# Nanobody swaps against a FecR domain-containing protein

The target is a FecR protein domain-containing protein from unclassified Acidobacteriota.

Target sequence: MTSIQPATVPSAAVLSTWQSHTWDNGISLTQVSALDRVFVRTRNSLYEIIVSSPASGDVLVRGGEFFPEFTSARVAGATLGGSFLKLRSIHVGFRLELSLGQSFVLTSPVERIDVATDVSVSG

Starting nanobody, numbered sequentially: QVQLQESGGGLVQAGGSLRLSCAASGTIRSTDEMGWYRQAPGKEREFVAAISYGGDTDYADSVKGRFTISRDNAKNTVYLQMNSLKPEDTAVYYCAVIRFSSDGDAALDYWGQGTQVTVSS

Folding the sequences together gives this model.
Amino acid sequence: MTSIQPATVPSAAVLSTWQSHTWDNGISLTQVSALDRVFVRTRNSLYEIIVSSPASGDVLVRGGEFFPEFTSARVAGATLGGSFLKLRSIHVGFRLELSLGQSFVLTSPVERIDVATDVSVSG
Amino acid sequence: QVQLQESGGGLVQAGGSLRLSCAASGTIRSTDEMGWYRQAPGKEREFVAAISYGGDTDYADSVKGRFTISRDNAKNTVYLQMNSLKPEDTAVYYCAVIRFSSDGDAALDYWGQGTQVTVSS
């Protein structure tokens, strides 16, 4: 299991801090394998994410109030809640955005990311 | 669930005005916010304006003084009056309802299908 530890994050979501940020405290979904499990802890919730398609960011997600059972979604990316979105990635200190067609869920800032690459996944 | 229907978009000359409307169906809670976002081709989604049930408003800096958001709680309808339109206001405008989780840890945003606003010079 690969764990992403907390790191410094930008203090504000403005263009200059966004562009100069060293995106090294998270993962891109394009860098994991299909069926990998990604565990994302926020202030009050643990999201369990099964990566269906790394290229598109399609996942099954369970956790928090809005995902009581595994639900099809797409990892849209990491954001501070403003206009900027780091596509198809999850980063500590940023909010996770999950799209559901005509709606999306925005979490509180991510506190921890654990990646399980174990192929013994049971549903 | 919440369903949203925007109207009022169209083509307008720079300096002109448009009024967008969005009717929400389903249950709208007094803690839900209503608002508008926009997305131009090739760009990320941008916050435009939001209004609480009690009428408190917030605007993006790029639209302050030109755009006015309002809501009619009896009709579950939100409006965006857009004045002094500029070519950079060209985008698909989406109505949104923002529902917060009970513990505040997450938000679920409902979006309409969008209405095109095109501002020609």
């Amino acid at each position: 299991m690969t764990s992403i530890q907390p790191a410094t994050v930008p203090s504000a979501a403005v263009l200059s801090t966004w562009q100069s940020h060293t995106w090294d405290n998270g993962i891109s979904l394009t860098q994991v394998s299909a069926l990998d499990r990604v565990f994302v802890r926020t202030r009050n919730s643990l999201y369990e994410i099964i990566v269906s398609s790394p290229a598109s960011g399609d996942v099954l997600v369970r956790g928090g109030e809005f995902f009581p059972e595994f639900t099809s979604a797409r990892v849209a990316g990491a954001t501070l809640g403003g206009s900027f979105l780091k596509l198809r990635s999850i980063h500590v200190g940023f909010r996770l955005e999950l799209s559901l067609g005509q709606s999306f869920v925005l979490t509180s800032p991510v506190e921890r990311i654990d990646v399980a690459t174990d192929v013994s996944v049971s549903g | 669930q919440v369903q949203l229907q925007e109207s009022g978009g169209g083509l307008v000359q720079a300096g002109g005005s448009l009024r967008l409307s969005c009717a929400a169906s389903g249950t709208i809670r007094s803690t839900d916010e209503m608002g508008w976002y926009r997305q131009a081709p090739g760009k990320e989604r941008e916050f435009v304006a939001a209004i609480s049930y009690g009428g408190d408003t917030d605007y993006a800096d790029s639209v302050k003084g030109r755009f006015t958001i309002s809501r009619d709680n009896a009709k579950n309808t939100v409006y965006l009056q857009m004045n002094s339109l500029k070519p950079e206001d060209t985008a698909v405008y989406y109505c949104a309802v923002i529902r917060f989780s009970s513990d505040g840890d997450a938000a679920l945003d409902y979006w309409g299908q969008g209405t095109q606003v095109t501002v020609s010079s």

All structures are computed rather than measured, and every binding outcome is a prediction drawn from a modeled interface.

## S101N and D105S

The predicted effect of S101N with D105S on binding is strongly detrimental. In the starting CDR3, Ser101 rests against target Glu65 and Phe66, while Asp105 hydrogen-bonds to target Thr42, Ser45, Ser108 and the Arg43–Asn44 backbone. The variant has no reliable pose. A short, uncharged serine may not sustain that network, but neither swap is isolated.

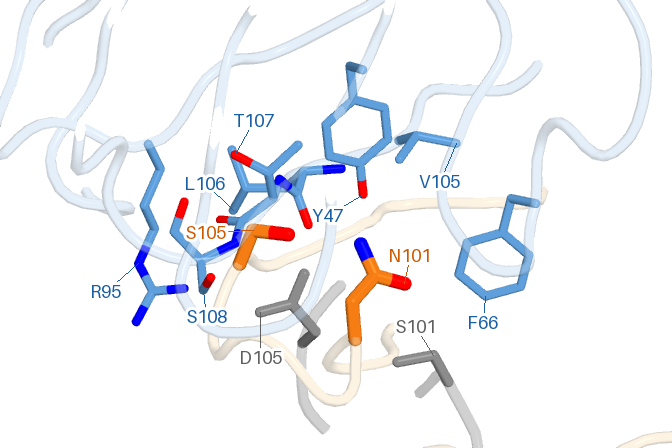
D105S and S101N overlaid on the earlier pose near target Tyr47, Phe66 and Ser108, with old side chains gray, new ones orange and target residues blue. Each close-up shows one of several predicted models, with close polar atoms joined by dashes; the text counts only contacts that most of the models share.

## T31S and D109G

T31S with D109G moves predicted binding upward. CDR1 position 31 makes no lasting contact either way. In CDR3, Gly109 keeps the backbone hydrogen bond to target Phe104 but gives up the aspartate's packing there, and binder Leu108 leaves target Val105. Removing a charge beside an aromatic ring may help. Both swaps enter the running best.

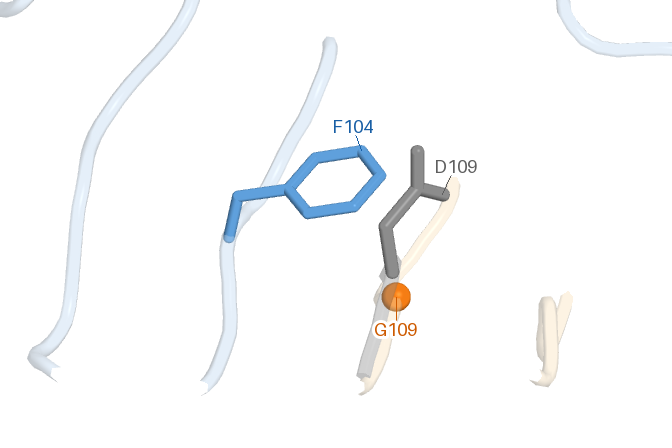
D109G beside target Phe104.

## A107Y and Y110D

The A107Y, Y110D variant looks like a far worse binder than the running best in the prediction. Binder Ala107 pairs backbones with target Leu106, and binder Tyr110 lies against target Ser103. With both replaced, no dependable pose emerges. Added bulk at 107 or the lost ring at 110 could disturb this strand pairing.

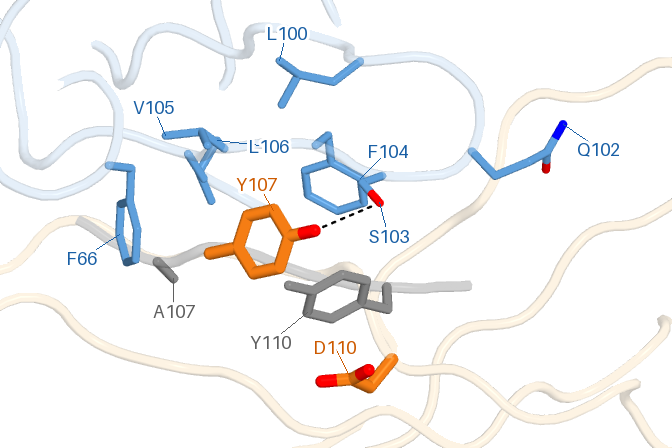
A107Y and Y110D along target Gln102 to Leu106.

## T57N and F100R

The computed effect of T57N with F100R is neutral. CDR2 position 57 has no stable contact, and CDR3 position 100 only grazes target Phe66 as either residue, which may explain the tolerance. Binder Glu44 loses its hydrogen bond to the target Leu85 backbone. Neither swap is kept.

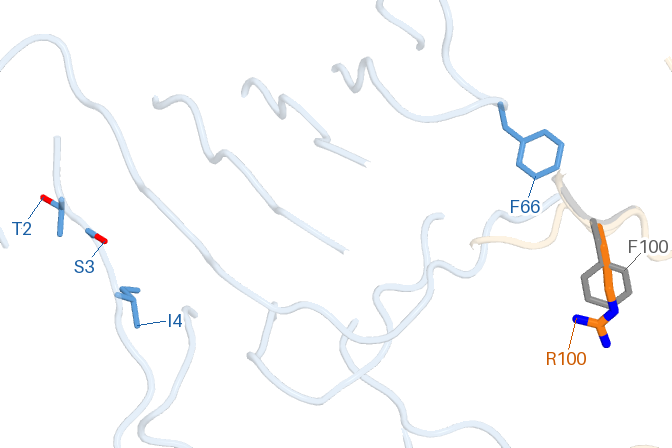
F100R near target Phe66 and Thr2 to Ile4.

## L108I and G109D

L108I with G109D sends predicted binding downward. Binder Leu108 packs against target Phe66, whereas Ile108 takes over the backbone bond to target Phe104, leaving Asp109 just brushing target Ser103. The pose moves, and binder Asp105 trades target Thr42 for Tyr47. The strand appears to slip out of register, and the pair is dropped.

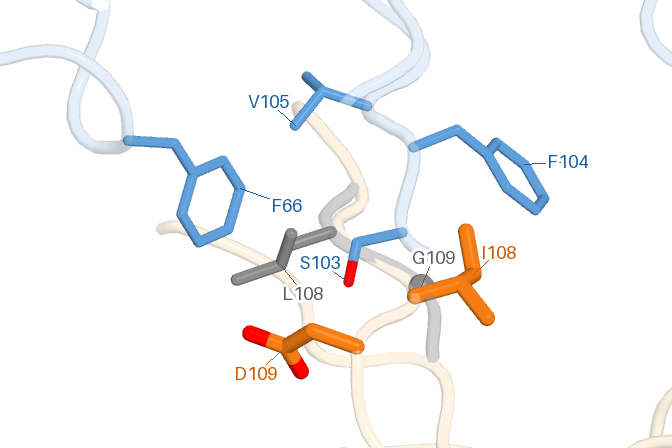
L108I and G109D among target Phe66, Ser103, Phe104 and Val105.

## F100V and S101I

The F100V, S101I variant is predicted to bind worse than the running best. Binder Val100 loses the faint touch on target Phe66. Ile101 keeps Phe66 but leaves target Glu65, and neighboring binder Ser102 loses its backbone bond to that glutamate. A branched hydrophobic side chain may fit this polar edge poorly.

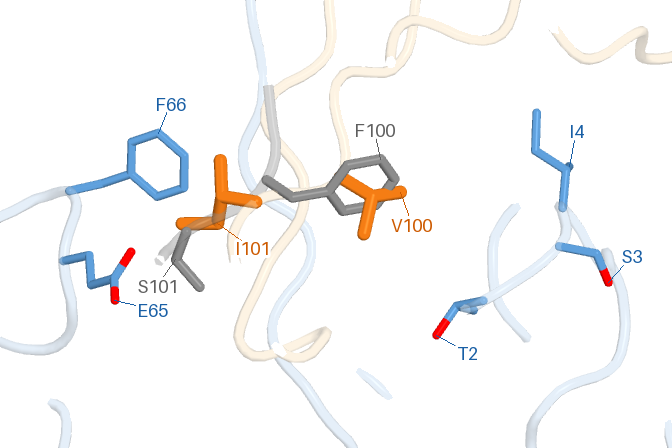
F100V and S101I near target Glu65 and Phe66.

## D56S and D105N

The modeled effect of D56S with D105N is favorable. CDR2 position 56 has no persistent contact before or after. Binder Asn105 still lies against target Asn44, but exchanges the aspartate's network for a backbone bond to target Arg95. Framework Arg45 gains backbone pairing with target Phe84. With so much hydrogen bonding lost, the contacts do not readily explain the gain. Both swaps carry forward.

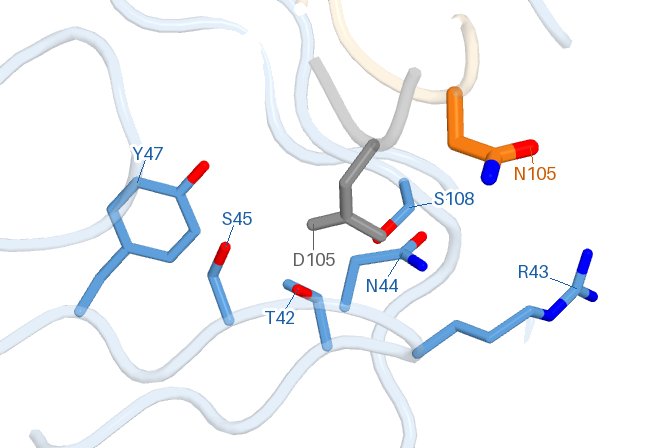
D105N near target Thr42 to Ser45, Tyr47 and Ser108.

## S102D and N105D

With S102D and N105D, predicted binding goes up. Binder Asp105 recovers its bonds to target Thr42, Asn44, Ser45 and Ser108, and framework Arg45 settles against target Gly82. Binder Asp102 keeps the backbone bond to target Glu65 but replaces serine's side-chain bond with a nearby like charge. The restored network plausibly outweighs that repulsion. This variant becomes the running best.

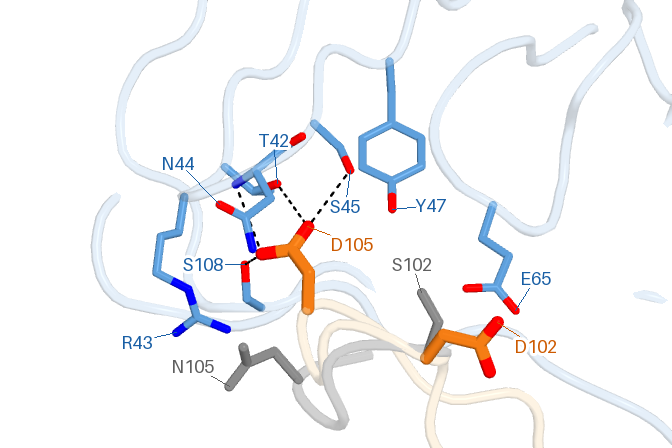
S102D and N105D with target Glu65, Thr42 to Ser45 and Ser108.

## S101A and D102S

The S101A, D102S variant is expected to bind neither better nor worse than the running best. Binder Ala101 packs against target Glu65 and Phe66 as serine does, suggesting the hydroxyl is dispensable. Binder Ser102 regains its side-chain bond to Glu65 and removes the like charge, without net benefit. The running best stands.

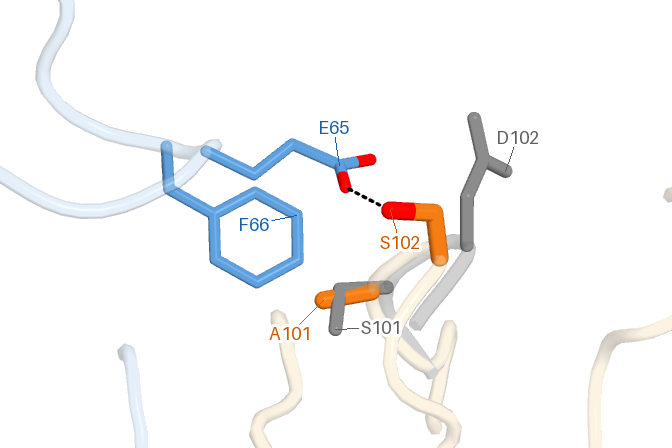
S101A and D102S beside target Glu65 and Phe66.

## D102R and L108I

The predicted effect of D102R with L108I is severely detrimental. Binder Arg102 keeps the backbone bond and packs against target Glu65, but forms no salt bridge despite its opposite charge. Binder Ile108 adds target Val105 to its Phe66 contact. The pose changes, separating framework Tyr37 from target Gly82 and framework Glu44 from target Trp18 and Phe84, losses that may outweigh the local gains.

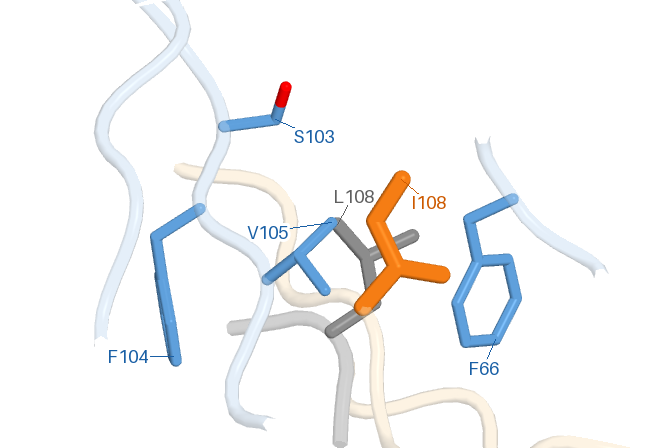
L108I among target Phe66, Ser103, Phe104 and Val105.

## G104E and D105Y

G104E with D105Y drives computed binding sharply downward. Binder position 104 makes no lasting contact either way. Tyr105 gives up the aspartate's network, leaving packing on target Asn44 and a backbone bond to target Arg95. Asn105 makes those same contacts in an improved variant, so the lost network seems an incomplete explanation. Here the binder also shifts, and framework Glu44 leaves target Phe84 and Leu85.

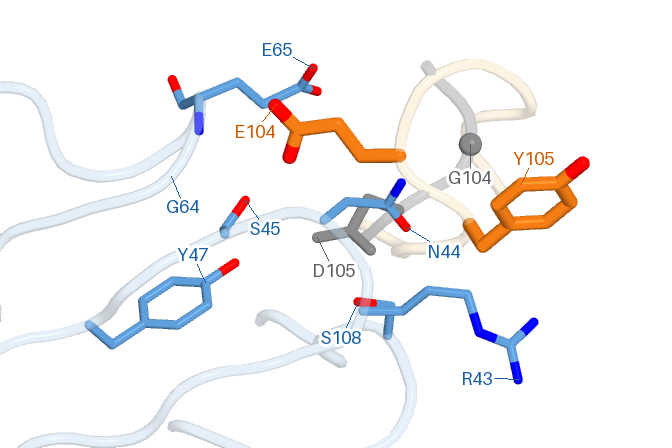
G104E and D105Y near target Arg43 to Ser45, Glu65 and Ser108.

## S101H and A107F

The S101H, A107F variant is modeled as a much worse binder than the running best. Rings replace small binder residues that sit against target Glu65 and Phe66 (Ser101) and pair with target Leu106 (Ala107). No credible pose results, and crowding at either site could be responsible.

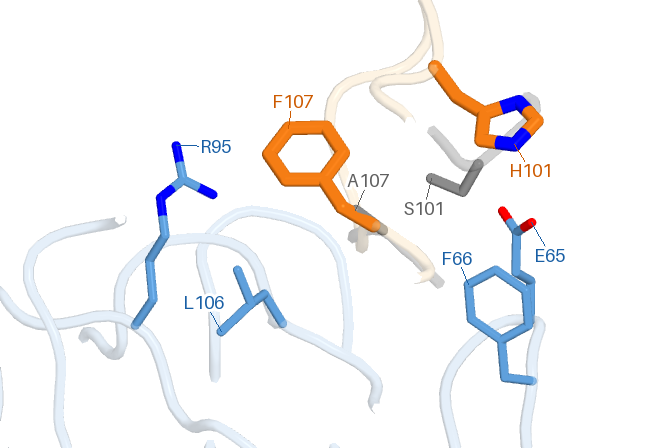
S101H and A107F near target Glu65, Phe66, Arg95 and Leu106.

## D102P and Y110K

The computed effect of D102P with Y110K is very unfavorable. Binder Pro102, lacking an amide hydrogen, loses the backbone bond to target Glu65. Binder Lys110 only skims target Gln102 to Phe104, where tyrosine packs against Ser103. Framework Glu44 and Arg45 also lose bonds to target Trp18 and Gly82, respectively. Either swap could loosen CDR3.

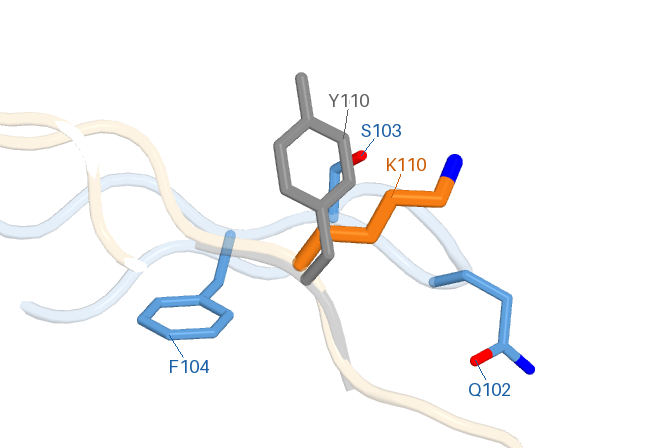
Y110K beside target Gln102, Ser103 and Phe104.

## R99S and A107Q

R99S with A107Q takes predicted binding steeply downward. CDR3 position 99 has only a glancing contact with target Phe66 either way. Binder Gln107 keeps its backbone pairing with target Leu106 and adds packing, but the pose moves and framework bonds to target Trp18, Gly82 and Leu85 break. Like tyrosine and phenylalanine, glutamine may be too large here.

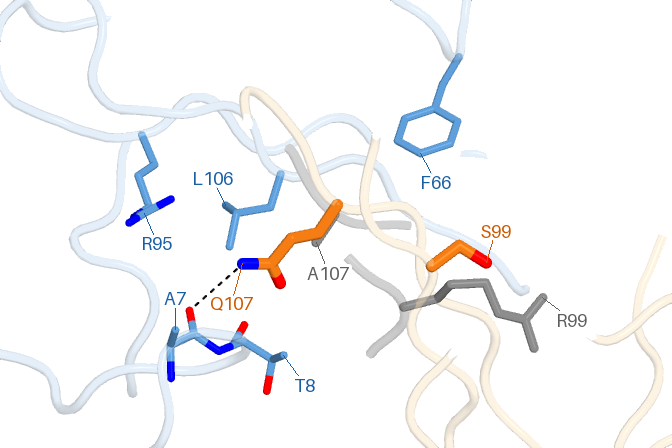
R99S and A107Q near target Phe66, Arg95 and Leu106.

## I98L and A106Y

The I98L, A106Y variant is expected to bind far worse than the running best. Both CDR3 residues gain contacts: Leu98 adds target Leu106 to Phe104, and Tyr106 adds target Val105 to Phe66. Yet the binder repositions, and framework Glu44 abandons target Trp18, Phe84 and Leu85 for Leu87. The extra packing seems to cost the overall fit.

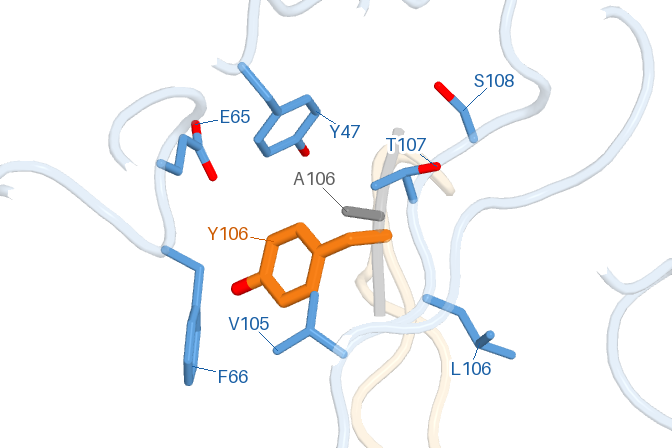
A106Y near target Phe66 and Val105 to Ser108.

## S101N and G109S

The predicted effect of S101N with G109S is strongly detrimental. Binder Asn101 still meets target Glu65 and Phe66, and binder Ser109 keeps the backbone bond to target Phe104. The pose nevertheless shifts, pulling framework Tyr37 and Glu44 from target Gly82, Trp18 and Phe84. The contacts at the swapped positions do not explain why.

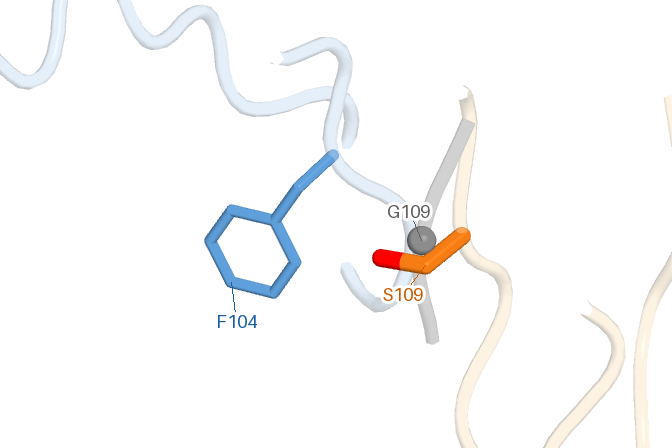
G109S beside target Phe104.

## The overall best design

The best design comes from the S102D, N105D variant and differs from the start by T31S, D56S, S102D and D109G. Its modeled interface is confident, and it is predicted to bind far better than the starting nanobody.

Final sequence: QVQLQESGGGLVQAGGSLRLSCAASGTIRSSDEMGWYRQAPGKEREFVAAISYGGSTDYADSVKGRFTISRDNAKNTVYLQMNSLKPEDTAVYYCAVIRFSDDGDAALGYWGQGTQVTVSS

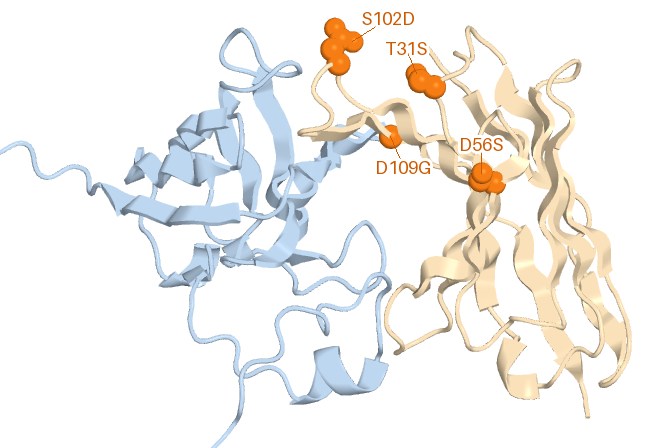
The final complex, with the target pale blue, the binder pale orange and side chains that differ from the start as orange spheres.

## What this target wants

The predictions favor a CDR3 that pairs its backbone with the target's Gln102–Ser108 strand through binder positions 105, 107, 109 and 111. They prefer small residues at 106 and 107, glycine at 109, Leu108 against target Phe66, Tyr110 against target Ser103, and hydrophobic Ile98 and Trp111 against target Phe104. Aspartate at binder 105 suits the polar site around target Thr42, Ser45 and Ser108, though asparagine is tolerated. Beside target Glu65, they favor serine or alanine at 101 and serine or aspartate at 102.

The framework forms a second patch: binder Tyr37, Glu44, Arg45 and Phe47 hold the target's Gly82–Leu85 loop, with Glu44 bonded to target Trp18 and Arg45 salt-bridged to target Glu97.

Because swaps come in pairs, individual preferences remain inferences. The predictions disfavor variants with added bulk at binder 101 or 105 to 107, isoleucine at 108, proline or arginine at 102, or a charge at 110, and above all those that gain CDR3 packing while dislodging the framework patch.